# Designing a minibinder for a Pseudomonas lipoprotein

The target is a COG4315 family predicted lipoprotein from Pseudomonas.

Target sequence: MRLLPYLALLSLCSLSACGSAMAPATSAQTDKGPVLVDGKGMTLYTFERDKNGQSLCNGNCLQKWPALLAPDGAQPHGDWTVITRRDGALQWAYKGQPLYTWYQDSKPGETTGDNEGDVWHLARP

Starting binder sequence: QKPLRKLTKEELIDLYEAEQEMYADLMKKYGKNAKNPKNRRKLRKLRRLARENRRAYRRFKRAGGSEKEKRKLQKTLDKNEKEFQDEF

Backbone model:
């Protein structure tokens, strides 16, 4: 039975490091440099006033800046953490910064929320 | 409006600290042009919200973080956040 060595080699191929969790966002290039984008390619932003893992964008703020929601049961991994918003929804944070989209960005590649009110910034990888 | 969830003691302390820092930053911002009547009004409101939150936090701490004072602190923070969002 000399074919078992081929099966062992196939087993070594299965040790490939494809087990890392998928990130809730990826990097995309824009005319303002690289930014994080959501699953639809929409630009993500951070809010300068968010501190201590707390999201301070609530109420009317949230209508303009929808949170990057995490699904029920989402677990932190790498630089990604999950915060629980005051209304109970889960939100993704990257390197401790909760992430949002901007309601006036209409398509991927738009970055029209950058420097809005001097407190909203492009989320950088 | 959707009801806000009860926060843990640790979450409530973190929220208080983050909101007080935000209010302080905004008071610095509006203080740079305090002759503007709109800025004076915003500054007075920020000072009041920060003071009310701090007083409730001090009572909570002095009570050893009791559940009764935790609920009062959260009620104060929630009320003042709503008032903040209506103005800013």
């Amino acid at each position: 039975m000399r074919l078992l060595p081929y099966l062992a080699l196939l087993s070594l191929c299965s040790l490939s490091a494809c087990g890392s969790a998928m990130a809730p966002a990826t990097s995309a290039q824009t005319d303002k440099g690289p930014v994080l984008v959501d699953g639809k390619g929409m630009t993500l932003y951070t809010f300068e006033r968010d501190k201590n893992g707390q999201s301070l964008c609530n109420g009317n703020c949230l209508q303009k800046w929808p949170a990057l929601l995490a699904p029920d049961g989402a677990q932190p991994h790498g630089d990604w953490t999950v915060i629980t918003r005051r209304d109970g929804a889960l939100q993704w944070a990257y390197k401790g910064q909760p992430l949002y989209t901007w309601y006036q960005d209409s398509k991927p590649g738009e970055t029209t929320g950058d420097n809005e009110g001097d407190v909203w910034h492009l989320a950088r990888p | 409006q959707k009801p806000l969830r009860k926060l843990t003691k640790e979450e409530l302390i973190d929220l208080y600290e983050a909101e007080q820092e935000m209010y302080a930053d905004l008071m610095k911002k509006y203080g740079k042009n305090a002759k503007n009547p709109k800025n004076r009004r915003k500054l007075r409101k920020l000072r009041r919200l920060a003071r009310e939150n701090r007083r409730a936090y001090r009572r909570f701490k002095r009570a050893g973080g009791s559940e009764k004072e935790k609920r009062k602190l959260q009620k104060t923070l929630d009320k003042n956040e709503k008032e903040f969002q209506d103005e800013f």

All structures and effects on binding described here are computed predictions, not laboratory measurements.

## The binder's opening loop and early helix 1

Q: The binder's Glu11, in helix 1, only grazes target Gln54. How does the E11D mutant fare compared with the starting design?

A: It is predicted to fare far worse, with no reliable placement on the target. Aspartate keeps the charge but is one carbon shorter, so reach may matter, though so faint a contact hardly explains the loss.

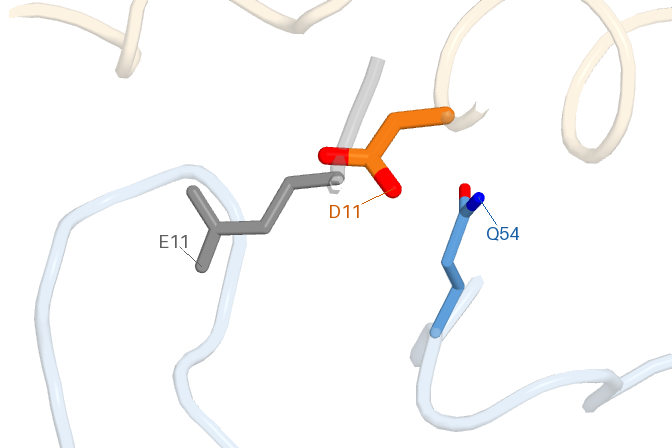
E11D beside target Gln54, with the old side chain gray, the new one orange and target residues blue. Throughout, dashed lines are the polar contacts of just the one model drawn; the discussion ignores those that don't recur across predictions.

Q: The binder's loop residue Arg5 rests against target Thr84 and hydrogen-bonds to the backbones of Thr84, Arg85 and Arg86. Is R5Y enhancing, neutral or detrimental?

A: Detrimental to predicted affinity. Tyr5 lies against target Arg86 without those hydrogen bonds, and new salt bridges to target Arg49 do not compensate. A rigid ring probably suits this stretch of backbone less well than flexible arginine.

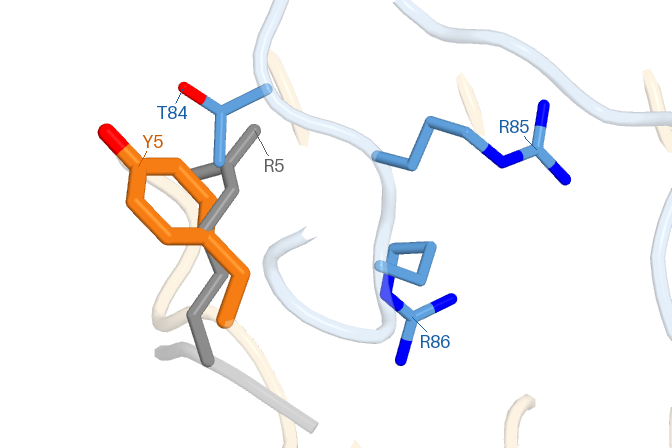
R5Y near target Thr84, Arg85 and Arg86, with the old binder overlaid on the new pose.

Q: R5K keeps a positive charge beside that same target backbone. What does it do to the interaction?

A: It loosens the modelled interaction, and no dependable pose emerges. Charge alone seems insufficient, perhaps because lysine lacks arginine's broad array of hydrogen-bond donors.

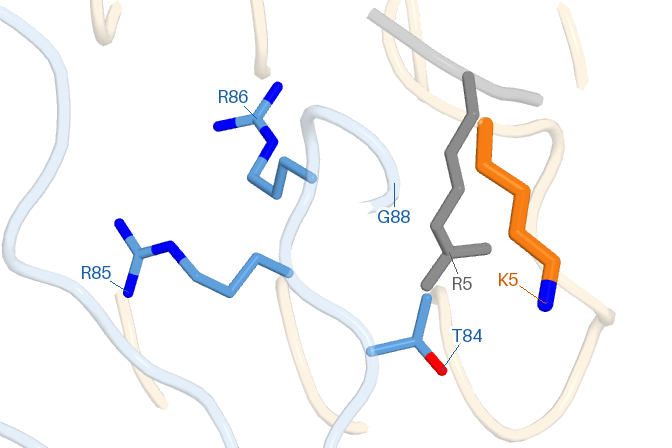
R5K overlaid on the earlier pose, near target Thr84, Arg85 and Arg86.

Q: The binder's Asp14, in helix 1, sits against target Gln54. Is the D14Q mutant a weaker or stronger partner?

A: Stronger, the prediction suggests, and it becomes the best design so far. Gln14 only brushes Gln54, while binder Glu21 gains a hydrogen bond to target Asn52 and binder Arg5 lets go of target Thr84 and Arg85. A neutral amide may suit this polar loop, but the contacts give no clear reason.

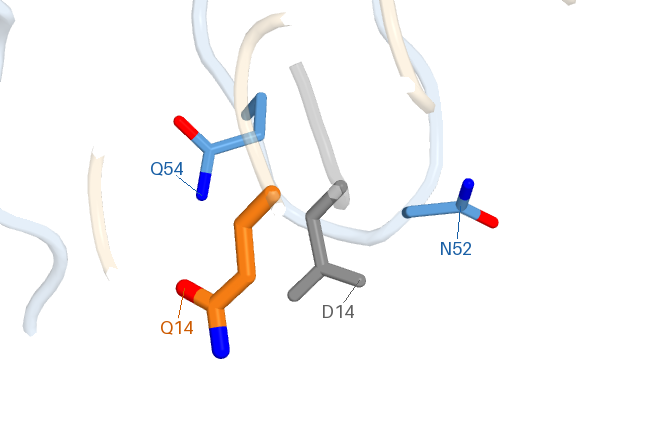
D14Q beside target Asn52 and Gln54.

## Around the target's Arg86 and Lys51

Q: The binder's Leu15, in helix 1, leans on target Arg86. With Gln14 carried forward, how does L15Q fare?

A: Far worse in the prediction, which finds no convincing bound arrangement. Arginine has a hydrocarbon stem beneath its charged tip, and a nonpolar side chain probably covers it better than an amide does.

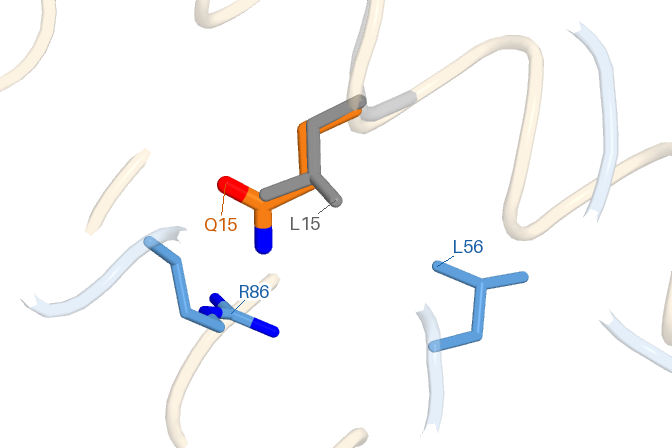
L15Q overlaid on the earlier pose, near target Leu56 and Arg86.

Q: Further along helix 1, Glu21 touches target Lys51 and hydrogen-bonds to target Asn52. How would you classify the effect of E21L?

A: Detrimental, as modelled. The binder shifts, Leu21 settles against target Arg49, and salt bridges from binder Glu19 and Asp25 disappear. The glutamate's polar contacts may help hold the helix in register.

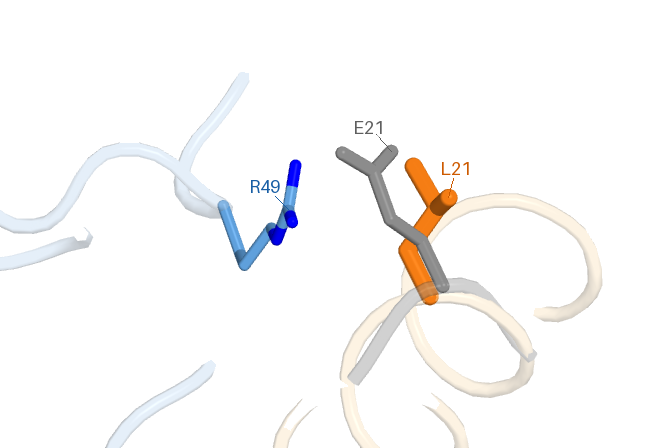
E21L near target Arg49, with the old binder overlaid on the new pose.

Q: The binder's Leu15 touches target Arg86, and Glu19, one turn along, forms a salt bridge with it. What do L15I and E19L together do?

A: They loosen the predicted interaction. Ile15 contacts target Gln54 and Arg86, while Leu19 meets target Leu56. The lost salt bridge is a plausible cause, but this mutant cannot separate the two substitutions.

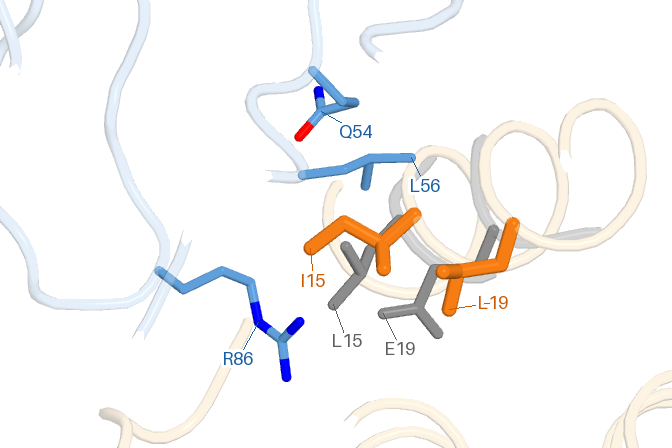
L15I and E19L among target Gln54, Leu56 and Arg86.

Q: From helix 3, the binder's Asp78 also forms a salt bridge with target Arg86. Does D78I make a weaker or stronger partner?

A: Weaker, by prediction. Ile78 scarcely reaches Arg86, and the pose moves. Binder Glu81 picks up a bridge to that arginine, which apparently cannot replace the acid at position 78.

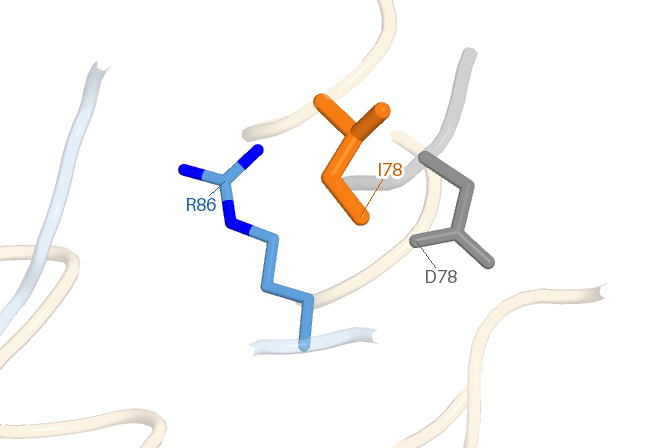
D78I beside target Arg86.

## Along the target's Arg49 to Leu56 loop

Q: The binder's loop residue Pro3 has no lasting target contact, and Leu26 in helix 1 skims target Arg49. How does the mutant with P3L and L26I fare?

A: About equally in predicted binding, so neither is kept. Leu3 brushes target Asp87, Ile26 rests on Arg49, and binder Lys29 pairs with target Glu48. Such peripheral contacts seem to add little.

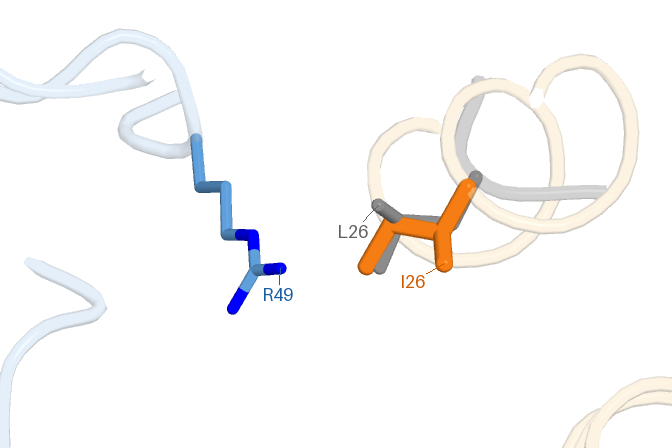
L26I beside target Arg49.

Q: The binder's Glu19 pairs with target Arg86, and its Glu21 meets target Lys51 and Asn52. Are E19Q and E21K jointly enhancing, neutral or detrimental?

A: Strongly detrimental in the computation, leaving no trustworthy pose. Neutralizing one acid and reversing another's charge probably spoils the match with this positive surface, though each substitution's share is unknown.

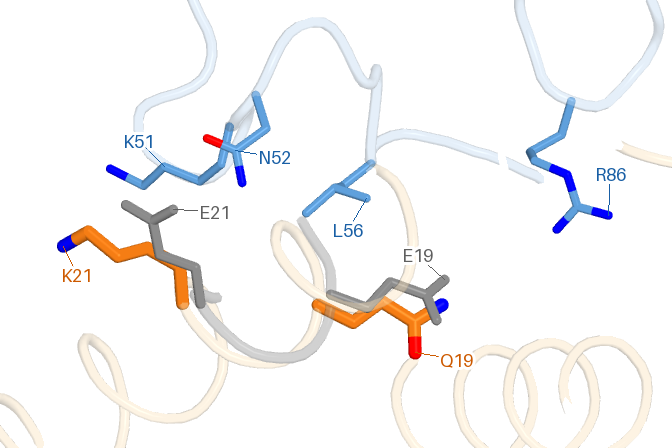
E19Q and E21K with target Lys51, Asn52, Leu56 and Arg86.

Q: Asp25 in binder helix 1 forms a salt bridge with target Lys51, and Phe84 in helix 3 grazes target Arg49. What do D25E and F84W do?

A: Nothing notable; the predicted interaction holds, and neither is carried forward. Glu25 keeps the bridge and also lies along Lys51, while Trp84 rests against Arg49. Either acid seems able to reach the flexible lysine.

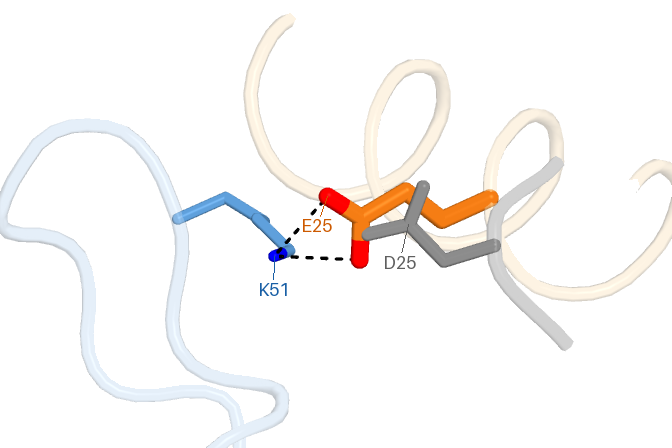
D25E beside target Lys51.

Q: Met22 in binder helix 1 nestles among target Arg49, Lys51 and Leu56, while Gln85 in helix 3 lightly touches target Leu56, Asn58 and Cys61. Do M22W and Q85K make a weaker or stronger partner?

A: Much weaker, it is predicted, with no settled placement. Tryptophan may be too bulky for methionine's space, or lysine may add unwelcome positive charge; either could be responsible.

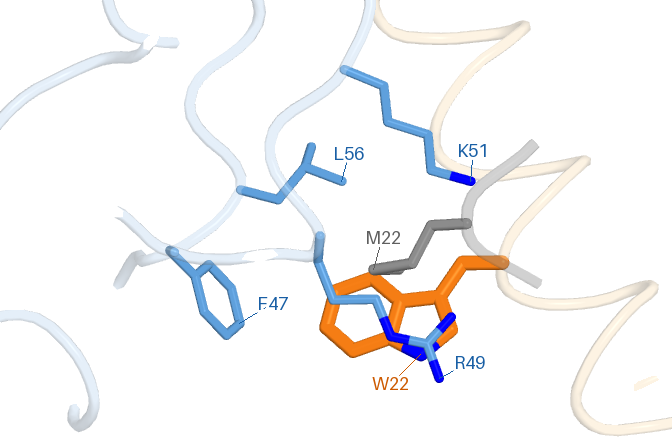
M22W among target Phe47, Arg49, Lys51 and Leu56.

Q: The binder's loop residue Leu4 now lacks a steady contact, and its Gln14 brushes target Gln54. How does combining L4M with Q14A fare?

A: Far worse, as computed. Met4 lies against target Arg86, Ala14 skims target Asn52 and Gln54, and binder Glu21 loses its hydrogen bond to Asn52. Removing the amide may unsettle this polar patch, but Met4 could also contribute.

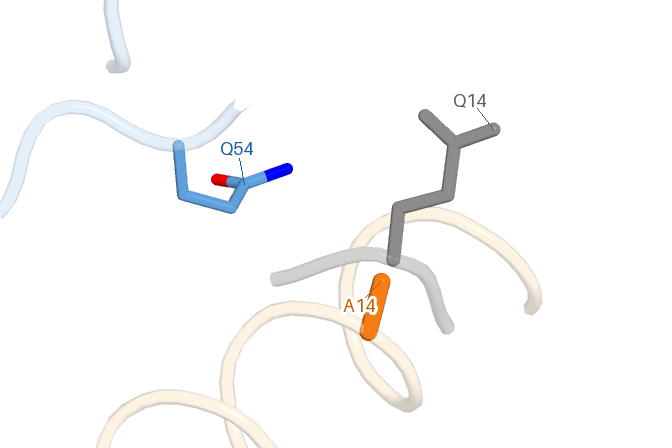
Q14A beside target Gln54.

## Where helices 1 and 3 meet the target

Q: The binder's Leu15 and, in helix 3, Glu81 both rest against target Arg86. How would you classify L15I together with E81D?

A: Greatly enhancing for predicted affinity; both join Gln14 in the best design so far. Ile15 stays against Arg86, and Asp81 both touches it and forms a salt bridge. Binder Gln85 gains contact with target Asn58, and binder Phe88 a backbone hydrogen bond with target Arg49. The branched side chain and shorter acid may seat the helices more snugly, but neither earns the credit alone.

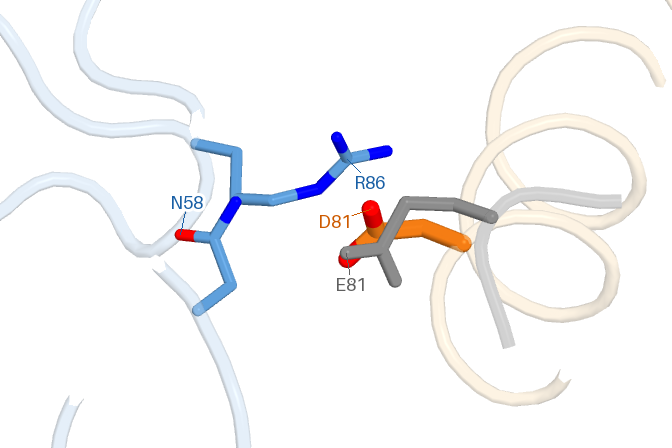
E81D near target Asn58 and Arg86.

Q: The binder's Asp78 pairs with target Arg86, while its Gln85 now touches target Asn58 and hydrogen-bonds to the backbone of target Leu56. What do D78I and Q85Y do?

A: They loosen the modelled interaction. Ile78 touches Arg86 without a salt bridge. Tyr85 keeps the hydrogen bond and spreads over target Phe47, Leu56, Cys57 and Cys61. The added nonpolar contact apparently does not repay what is lost.

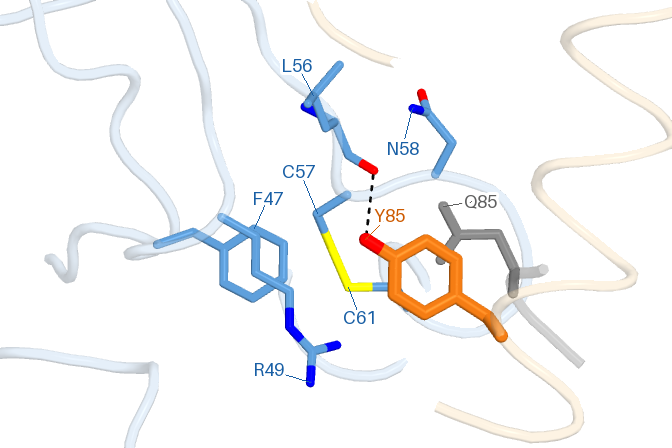
Q85Y among target Phe47, Leu56, Cys57, Asn58 and Cys61.

Q: Q85Y alone replaces the glutamine beside target Leu56 and Asn58, leaving binder Asp78 intact. Is this mutant a weaker or stronger partner?

A: Weaker, the prediction indicates. Tyr85 retains the bond to Leu56 and touches target Cys61, but no longer Asn58. The slimmer glutamine probably fits this loop better.

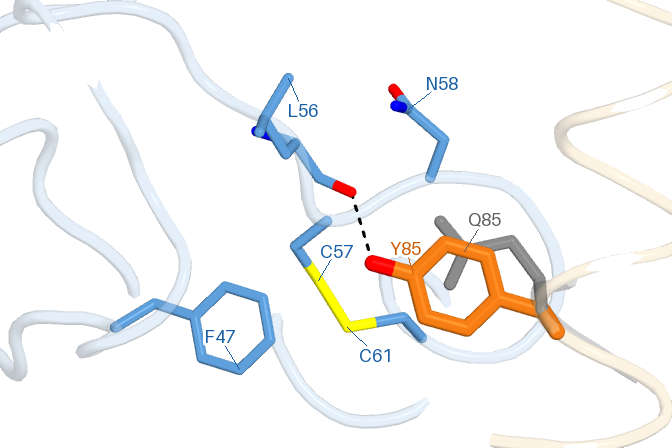
Q85Y near target Leu56, Asn58 and Cys61.

Q: E19L alone replaces the helix 1 glutamate that pairs with target Arg86. How does it fare against the best design so far?

A: Far worse in predicted binding. Leu19 trades the salt bridge for contact with target Leu56. Little else changes, which suggests that the charge pair matters much more than the nonpolar contact.

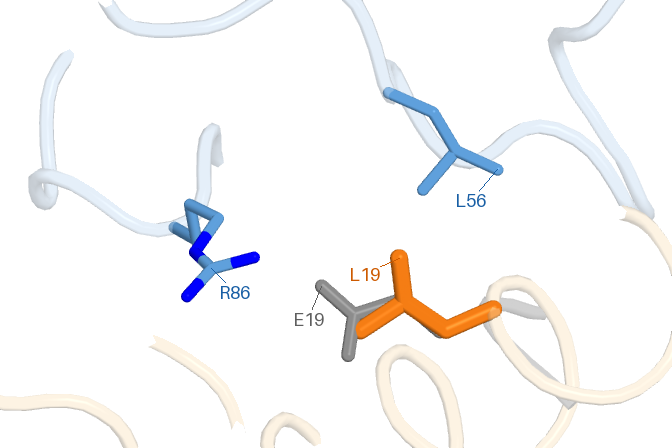
E19L near target Leu56 and Arg86.

Q: P3L changes the proline in the binder's opening loop, while E19L replaces the acid facing target Arg86. Is the pair enhancing, neutral or detrimental?

A: Severely detrimental, as modelled. Leu3 just reaches target Asp72 and Gly88, and Leu19 again meets target Leu56. Those glancing loop contacts seem unable to make up for the missing bridge.

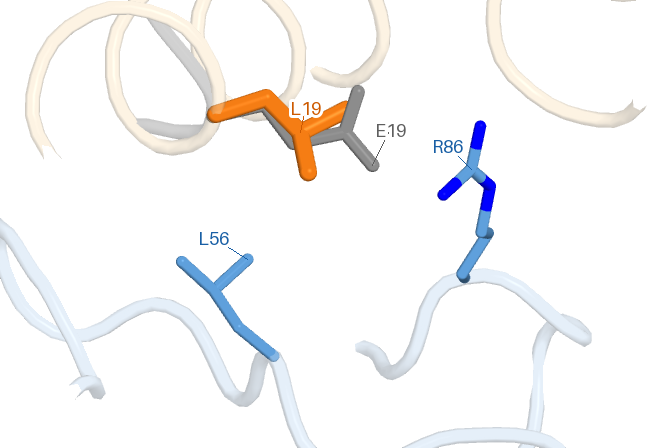
E19L with target Leu56 and Arg86.

## The interface as a whole

The best design overall carries D14Q, L15I and E81D. It is predicted to bind far better than the start, with a confidently modelled interface.

Final sequence: QKPLRKLTKEELIQIYEAEQEMYADLMKKYGKNAKNPKNRRKLRKLRRLARENRRAYRRFKRAGGSEKEKRKLQKTLDKNDKEFQDEF

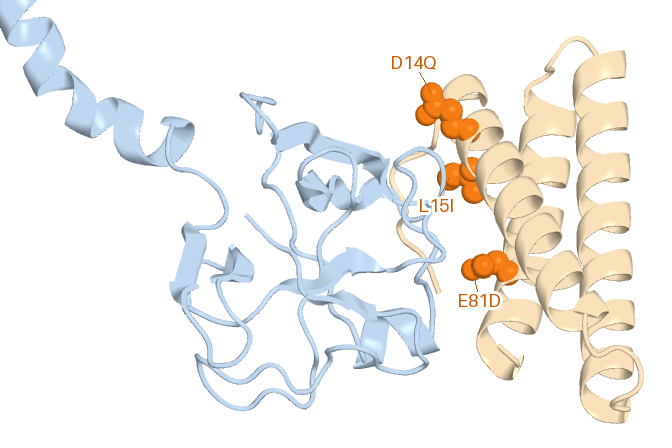
The final complex, with the target pale blue, the binder pale orange and side chains that differ from the start as orange spheres.

The predictions favor a binder that surrounds target Arg86 with acids, here Glu19, Asp78 and Asp81, and lays a nonpolar side chain such as Ile15 against it. Along the target's Arg49 to Leu56 loop, the favored design packs with Ala18 and Met22, hydrogen-bonds through Gln14 and Glu21, and offers target Lys51 an acid at position 25. Arginine is preferred at binder position 5, glutamate at 11 and glutamine at 85.

The predictions discourage replacing the binder's acids at 19, 21 or 78 with nonpolar residues, putting glutamine at 15, or putting tyrosine at 5 or 85. Bulk at 22, alanine at 14 and positive charge at 21 or 85 are also suspect, though each is tested only alongside another substitution.